Biochemist: The target is an EVE domain-containing protein: MEYWLVKADPETDYSIDDLKRDKHTVWDGVHNFAAIGHIKRMNPGDFVYIYHSQKAKSIVGMAEVSGNPFENHDDPRPSWAVELTFVKKTRPVTLQDIKNEPICADWQLVRNSRLSVMPVPRSVNTWLEQQTAESD

The starting nanobody, numbered sequentially like the target, is: QVQLQESGGGLVQAGGSLRLSCVASGRTDSLKTMVWFRQAPGKERKFVAAILEEYTNYAESVKGRFTISRDNAKNTVHLQMNSLKPEDTAVYYCHSVDTVTLEPYWGKGTQVTVSS

Computed backbone of the complex, before any changes:
């Protein structure tokens, strides 16, 4: 079982509340080669933190990977997609909180602001579980 | 400890109906989203329908034919399957993730076979 993070702009793309409403969605629109490589490594049963980009800059919820990754032929650019099923909303864990935490210093969320899909290292996930224990 | 148990599968002719049930037992308070998946022989497990509170979603291939519903008093989720097609032949699984522990739970599955 692995943990991942995916980013979306809640105002122009897709929010945690949209995912809660939908329960299940195809996470698509991923074109960056490194991010596609991470999607291709996901397996059903993995967990995914949902990160709101732009003004929010926060982890705001979790989903479960609910299908094998697949090439998205409906996208005009080369892309891969994966099915996600809503698990929960969490209290926000801000990018600033993450940057202030020494355990997260080498995490790609801190080191590569352009990457929209990434693994969550086990030490980082242990900290995130503590930060996100309460949910609405 | 949580257990999910499906029932209601069987053999039915195309155009027919079946109603699946999934009973959850044990500590179920943190089982929020309930999901039906299905798996045809030699194929991947696929999303069918999900329910959270009273709101629902469906795979495109079953919209208008299947209805998911929930009876919280009995910790039971139902899948009403109408206008069944041979393509609906699969083992149907009930699934949820505990939102506190993140433990996944799966039922054993129930076989649905739709003959032409």
């Amino acid at each position: 079982m692995e943990y991942w993070l995916v980013k979306a702009d809640p105002e122009t793309d897709y929010s945690i509340d949209d995912l809660k409403r939908d329960k299940h969605t195809v996470w698509d629109g991923v074109h960056n080669f490194a991010a596609i490589g991470h999607i291709k490594r996901m397996n059903p049963g993995d967990f995914v933190y949902i990160y709101h980009s732009q003004k929010a800059k926060s982890i705001v919820g979790m989903a479960e990977v609910s299908g094998n990754p697949f090439e998205n032929h409906d996208d005009p650019r080369p892309s891969w997609a994966v099915e996600l099923t809503f698990v929960k909303k969490t209290r926000p864990v801000t990018l600033q909180d993450i940057k202030n935490e020494p355990i997260c210093a080498d995490w790609q969320l801190v080191r590569n602001s352009r990457l929209s899909v990434m693994p969550v290292p086990r030490s980082v996930n242990t900290w995130l579980e503590q930060q996100t224990a309460e949910s609405d | 400890q949580v257990q999910l148990q499906e029932s209601g599968g069987g053999l039915v002719q195309a155009g027919g109906s079946l109603r699946l049930s999934c009973v959850a037992s044990g500590r179920t308070d943190s089982l929020k989203t309930m999901v039906w998946f299905r798996q045809a022989p030699g194929k991947e497990r696929k999303f069918v329908a999900a329910i959270l509170e009273e709101y629902t979603n469906y795979a495109e291939s079953v919209k208008g034919r299947f209805t998911i519903s929930r009876d919280n008093a009995k910790n039971t989720v139902h899948l009403q399957m109408n206008s069944l097609k041979p393509e609906d032949t699969a083992v149907y699984y009930c699934h949820s993730v505990d939102t506190v522990t993140l433990e996944p739970y799966w039922g054993k599955g129930t076989q649905v076979t739709v003959s032409s």

Structural biologist: All the structures and binding changes here are computed predictions, not measurements.

Biochemist: The first trial is P104K in the binder's CDR3, where proline only grazes target E64. What happens?

Structural biologist: It is expected to enhance affinity greatly, and becomes the baseline. Lysine lies against target G45 and F47 and hydrogen-bonds to the G45 backbone. Its length probably reaches a surface that proline cannot.

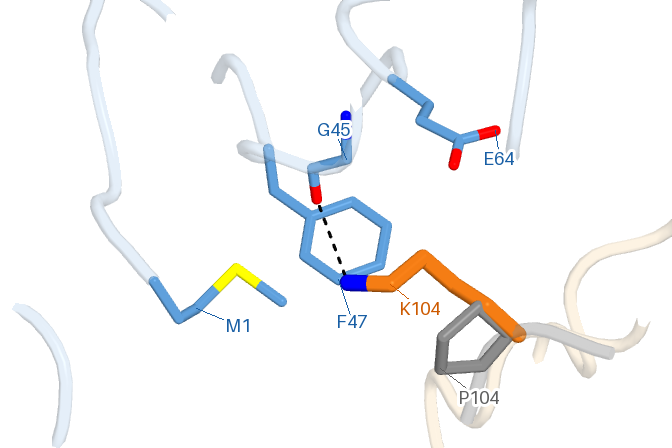
P104K, with the old side chain gray, the new one orange, and target M1, G45, F47 and E64 blue. Only one of the repeated predictions is pictured each time, with dashes for its possible hydrogen bonds; only those that persist from model to model count as bonds in the text.

Biochemist: What about A50E with Y55L in CDR2? Alanine rests on target K23, while tyrosine skims target R21 and K23.

Structural biologist: The pair ranks far lower, with no reliable placement on the target. Glutamate might seem suited to a nearby lysine, but may be too large or too buried here. Neither mutation is tested alone.

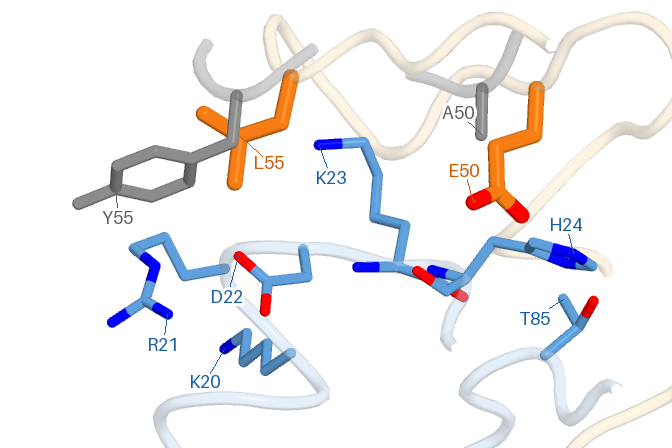
A50E and Y55L near target R21, D22, K23 and H24.

Biochemist: And Y55L with N57K? Binder N57 contacts target D22 and hydrogen-bonds to its backbone.

Structural biologist: That is predicted to be tolerated, without gain, so the baseline stays. The new lysine leans on target K23, and binder T33 gains a hydrogen bond to the target F86 backbone, perhaps offsetting the lost one. This points to A50E as the previous trial's likelier problem.

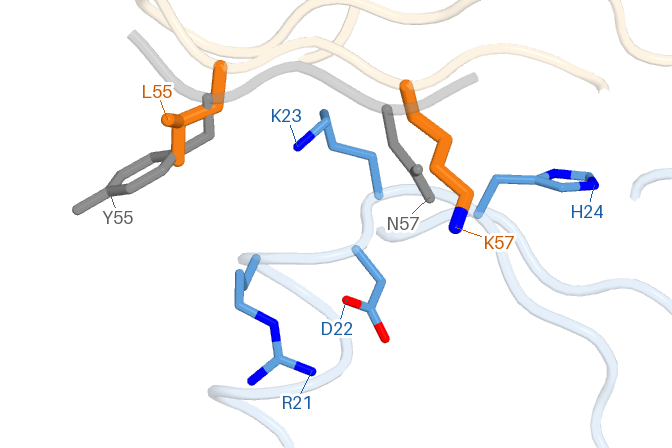
N57K and Y55L beside target R21, D22, K23 and H24.

Biochemist: Next come K32I in CDR1 and L52V in CDR2. The lysine has no stable contact, and the leucine touches target K20, K23 and F86.

Structural biologist: Together they are expected to reduce affinity sharply. Isoleucine finds no partner, and valine keeps only target K23, which binder N57 now also touches. The shorter valine probably leaves a gap, though K32I may contribute.

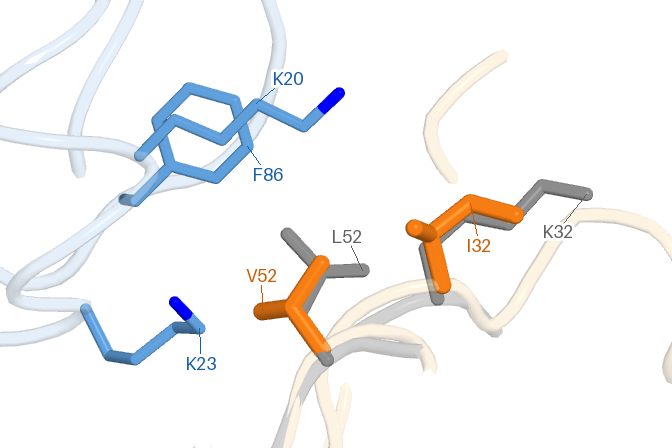
L52V and K32I with target K20, K23 and F86.

Biochemist: How do T56R and V97P fare? T56 in CDR2 brushes target K23, and V97 in CDR3 sits against target F47 and V87.

Structural biologist: They are predicted to be very damaging, and no dependable complex emerges. Proline may distort the backbone where valine covers two hydrophobic strand residues, but the arginine's effect cannot be separated.

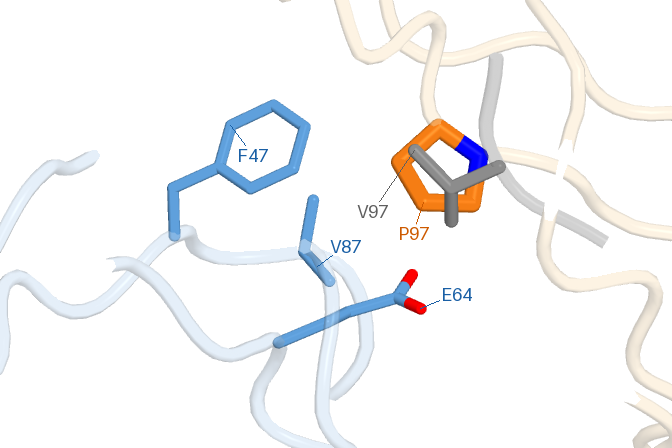
V97P near target F47, E64 and V87.

Biochemist: What of E53D and T56A in CDR2? The old residues lightly touch target K20 and K23, respectively.

Structural biologist: This design ranks higher, and both mutations join the baseline. Aspartate has no lasting contact, alanine still grazes target K23, and binder T33 hydrogen-bonds to the target F86 backbone. That bond also appears with Y55L and N57K without a gain, so the contacts don't fully explain this.

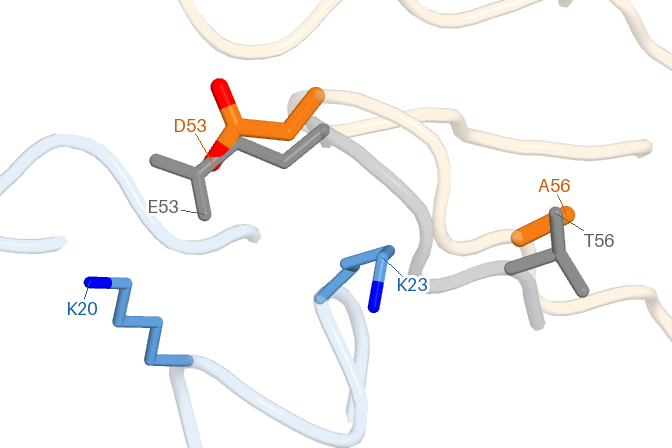
T56A and E53D alongside target K20 and K23.

Biochemist: Now V97W with T99D in CDR3. Valine contacts target F47 and V87, while threonine contacts target V87 and K88 and bonds to K88 through its own backbone.

Structural biologist: A large reduction in affinity is expected, with no trustworthy binding arrangement. Aspartate could in principle attract target K88, but tryptophan may be too bulky, or a charge unwelcome beside target V87.

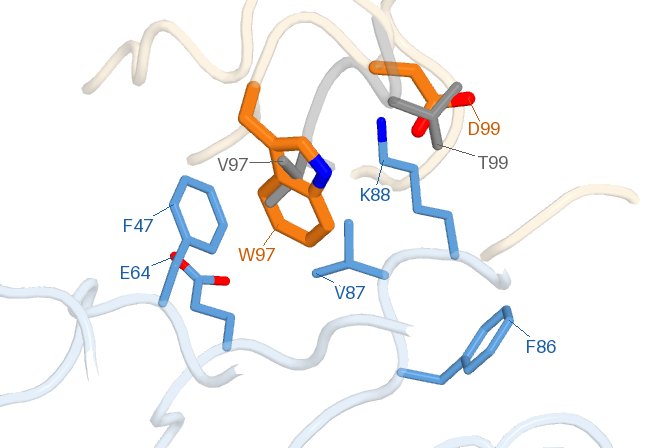
V97W and T99D with target F47, V87 and K88.

Biochemist: And T33F with A50Y? T33 in CDR1 bonds to the target F86 backbone, and binder A50 meets target K23.

Structural biologist: They rank far below the baseline, and the binder's position becomes uncertain. Two added rings may overcrowd this patch. Both trials that enlarge A50 fare badly, suggesting limited room, although neither isolates it.

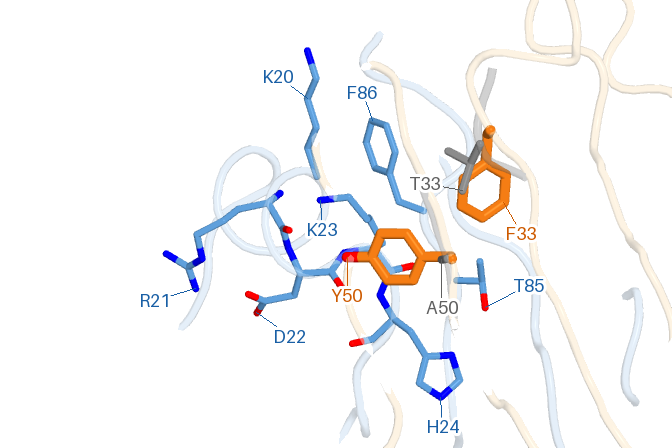
A50Y and T33F laid onto the earlier design's pose, near target K23, H24, T85 and F86.

Biochemist: What does I51W do alone? This CDR2 isoleucine hardly reaches target K23.

Structural biologist: It is predicted to be tolerated, but isn't kept. Tryptophan makes the same faint contact, so its bulk probably points away from the interface.

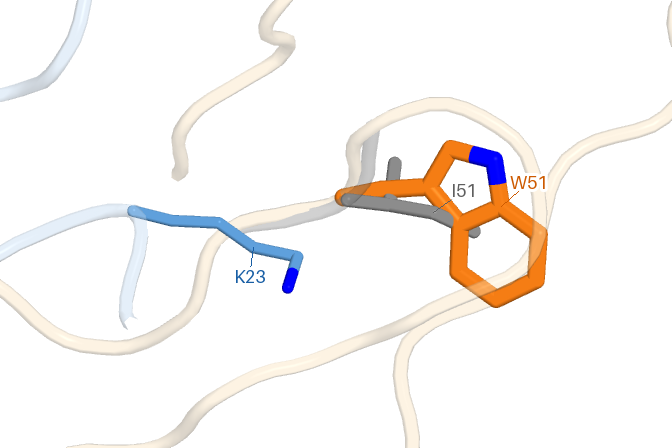
I51W beside target K23.

Biochemist: How about S30N in CDR1 with V100R in CDR3? Neither old residue consistently touches the target.

Structural biologist: The ranking is about the same, and the baseline stands. Neither replacement engages the target, presumably because both face solvent.

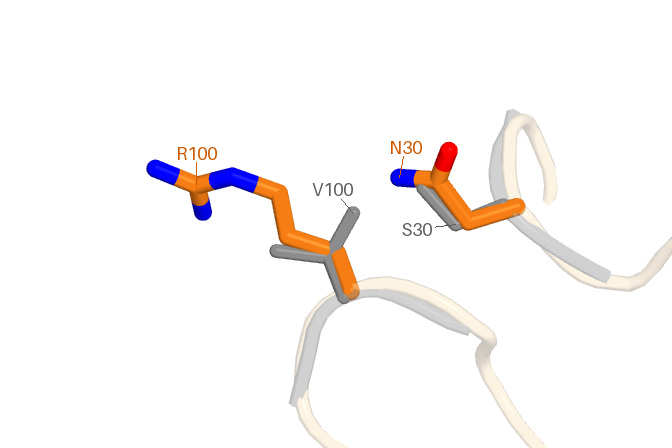
V100R and S30N, with no target residue close enough to draw.

Biochemist: Suppose S30N comes with D29S, at another CDR1 position lacking stable contact?

Structural biologist: Predicted affinity is essentially unchanged, so neither is carried forward. Both still lack a steady partner, suggesting this stretch contributes little.

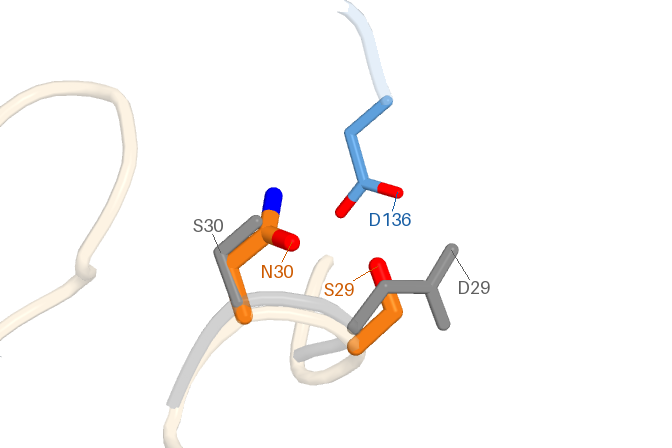
S30N and D29S with target D136.

Biochemist: L102 in CDR3 nestles against target F47 and M62. What happens with L102Y?

Structural biologist: It ranks lower. Yet tyrosine keeps both contacts, adds target V87 and K88, and hydrogen-bonds to K88. The contacts alone don't explain the loss, though the rigid ring may fit less comfortably than leucine.

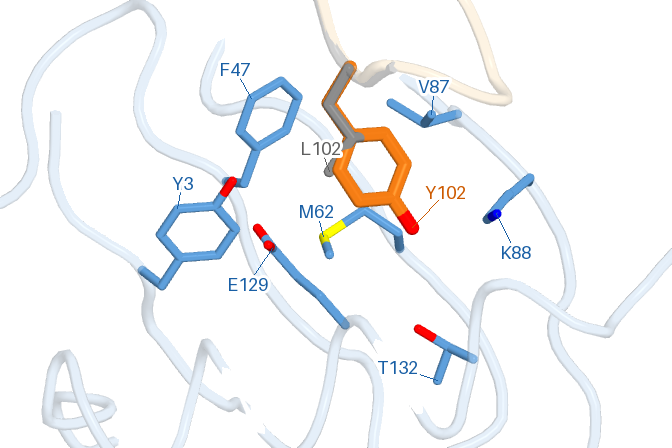
L102Y among target F47, M62, V87 and K88.

Biochemist: And V97F by itself, replacing the binder valine against target F47 and V87?

Structural biologist: That is predicted to be highly damaging. The ring touches target T85 and V87 but leaves F47. Binder K46 gains a salt bridge to target E83, but binder T33 loses its bond, and binder H95 and T99 lose their packing against target E64 and V87, respectively. The bulk seems to displace neighbouring contacts.

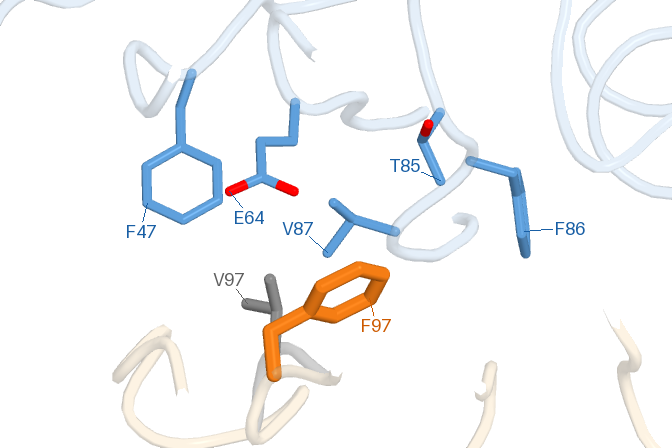
V97F near target F47, E64, T85, F86 and V87.

Biochemist: What about Y55W, where the binder tyrosine just skims target K23?

Structural biologist: It ranks about level with the baseline and isn't adopted. Tryptophan is just as peripheral, so a larger ring apparently adds nothing.

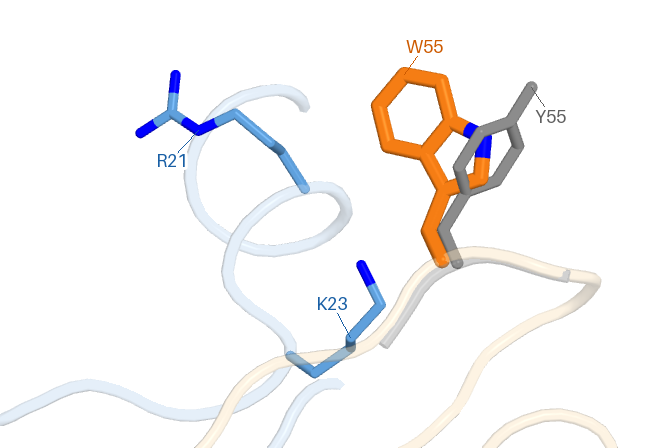
Y55W beside target R21 and K23.

Biochemist: How does L102R fare, at the binder leucine touching target F47 and M62?

Structural biologist: It is expected to reduce affinity severely, and no convincing bound structure results. A charged group probably suits this hydrophobic patch poorly. Along with L102Y, it suggests a preference for a compact, nonpolar side chain.

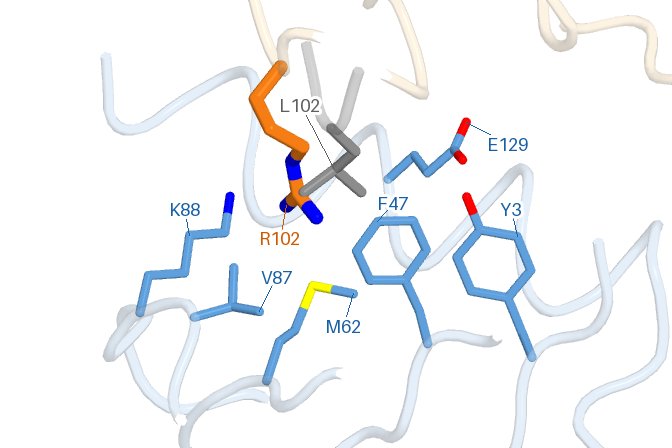
L102R among target Y3, F47, M62, V87 and K88.

Biochemist: And T33L with Y55S? Binder T33 hydrogen-bonds to the target F86 backbone, and binder Y55 grazes target K23.

Structural biologist: The pair is predicted to be advantageous and becomes the baseline. Leucine settles against target K23 and F86, serine hydrogen-bonds to that K23, and binder K46 forms a salt bridge with target E83. Binder L52, N57 and V97 lose packing against target K23, D22 and V87, respectively. The new contacts plausibly outweigh those losses, but neither mutation can take sole credit.

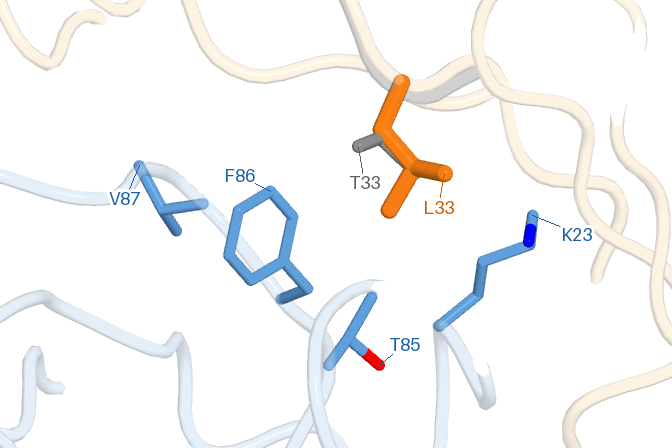
T33L with target K23, T85, F86 and V87.

Biochemist: Which design is best overall?

Structural biologist: The one carrying T33L, E53D, Y55S, T56A and P104K. It ranks far higher than the start, with a confidently predicted interface. Its sequence is: QVQLQESGGGLVQAGGSLRLSCVASGRTDSLKLMVWFRQAPGKERKFVAAILDESANYAESVKGRFTISRDNAKNTVHLQMNSLKPEDTAVYYCHSVDTVTLEKYWGKGTQVTVSS

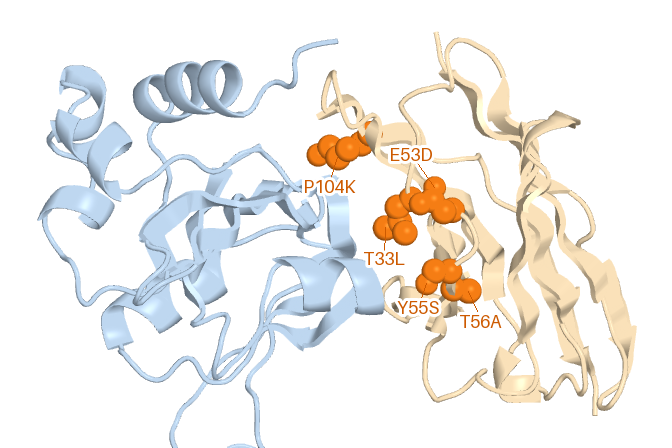
The final complex, with the target pale blue, the binder pale orange, and side chains that differ from the start as orange spheres.

Biochemist: So what does this target want from a binder?

Structural biologist: Around target F47 and M62, the predictions favor modest aliphatic side chains, binder V97 and L102. Beside them they favor a lysine at 104 reaching the target G45 backbone, the only gain traced to one mutation. Binder H95 and T99 add hydrogen bonds to target E64 and K88.

Around target K20, K23 and F86, they favor leucines at binder 33 and 52, a small residue at 50 and a hydrogen-bonding serine at 55, although that evidence comes from paired mutations. Binder N57 bonds to the target D22 backbone but appears replaceable. The framework also takes part, with binder F37, E44, K46 and F47 meeting target S66, N68, E83 and H24, respectively, though no trial varies them.

The predictions argue against an aromatic ring at binder 97, tyrosine or arginine at 102 and, less certainly, proline at 97, enlarging 50 or shortening 52. They favor side chains that fit the available space over ones that simply touch more of the target.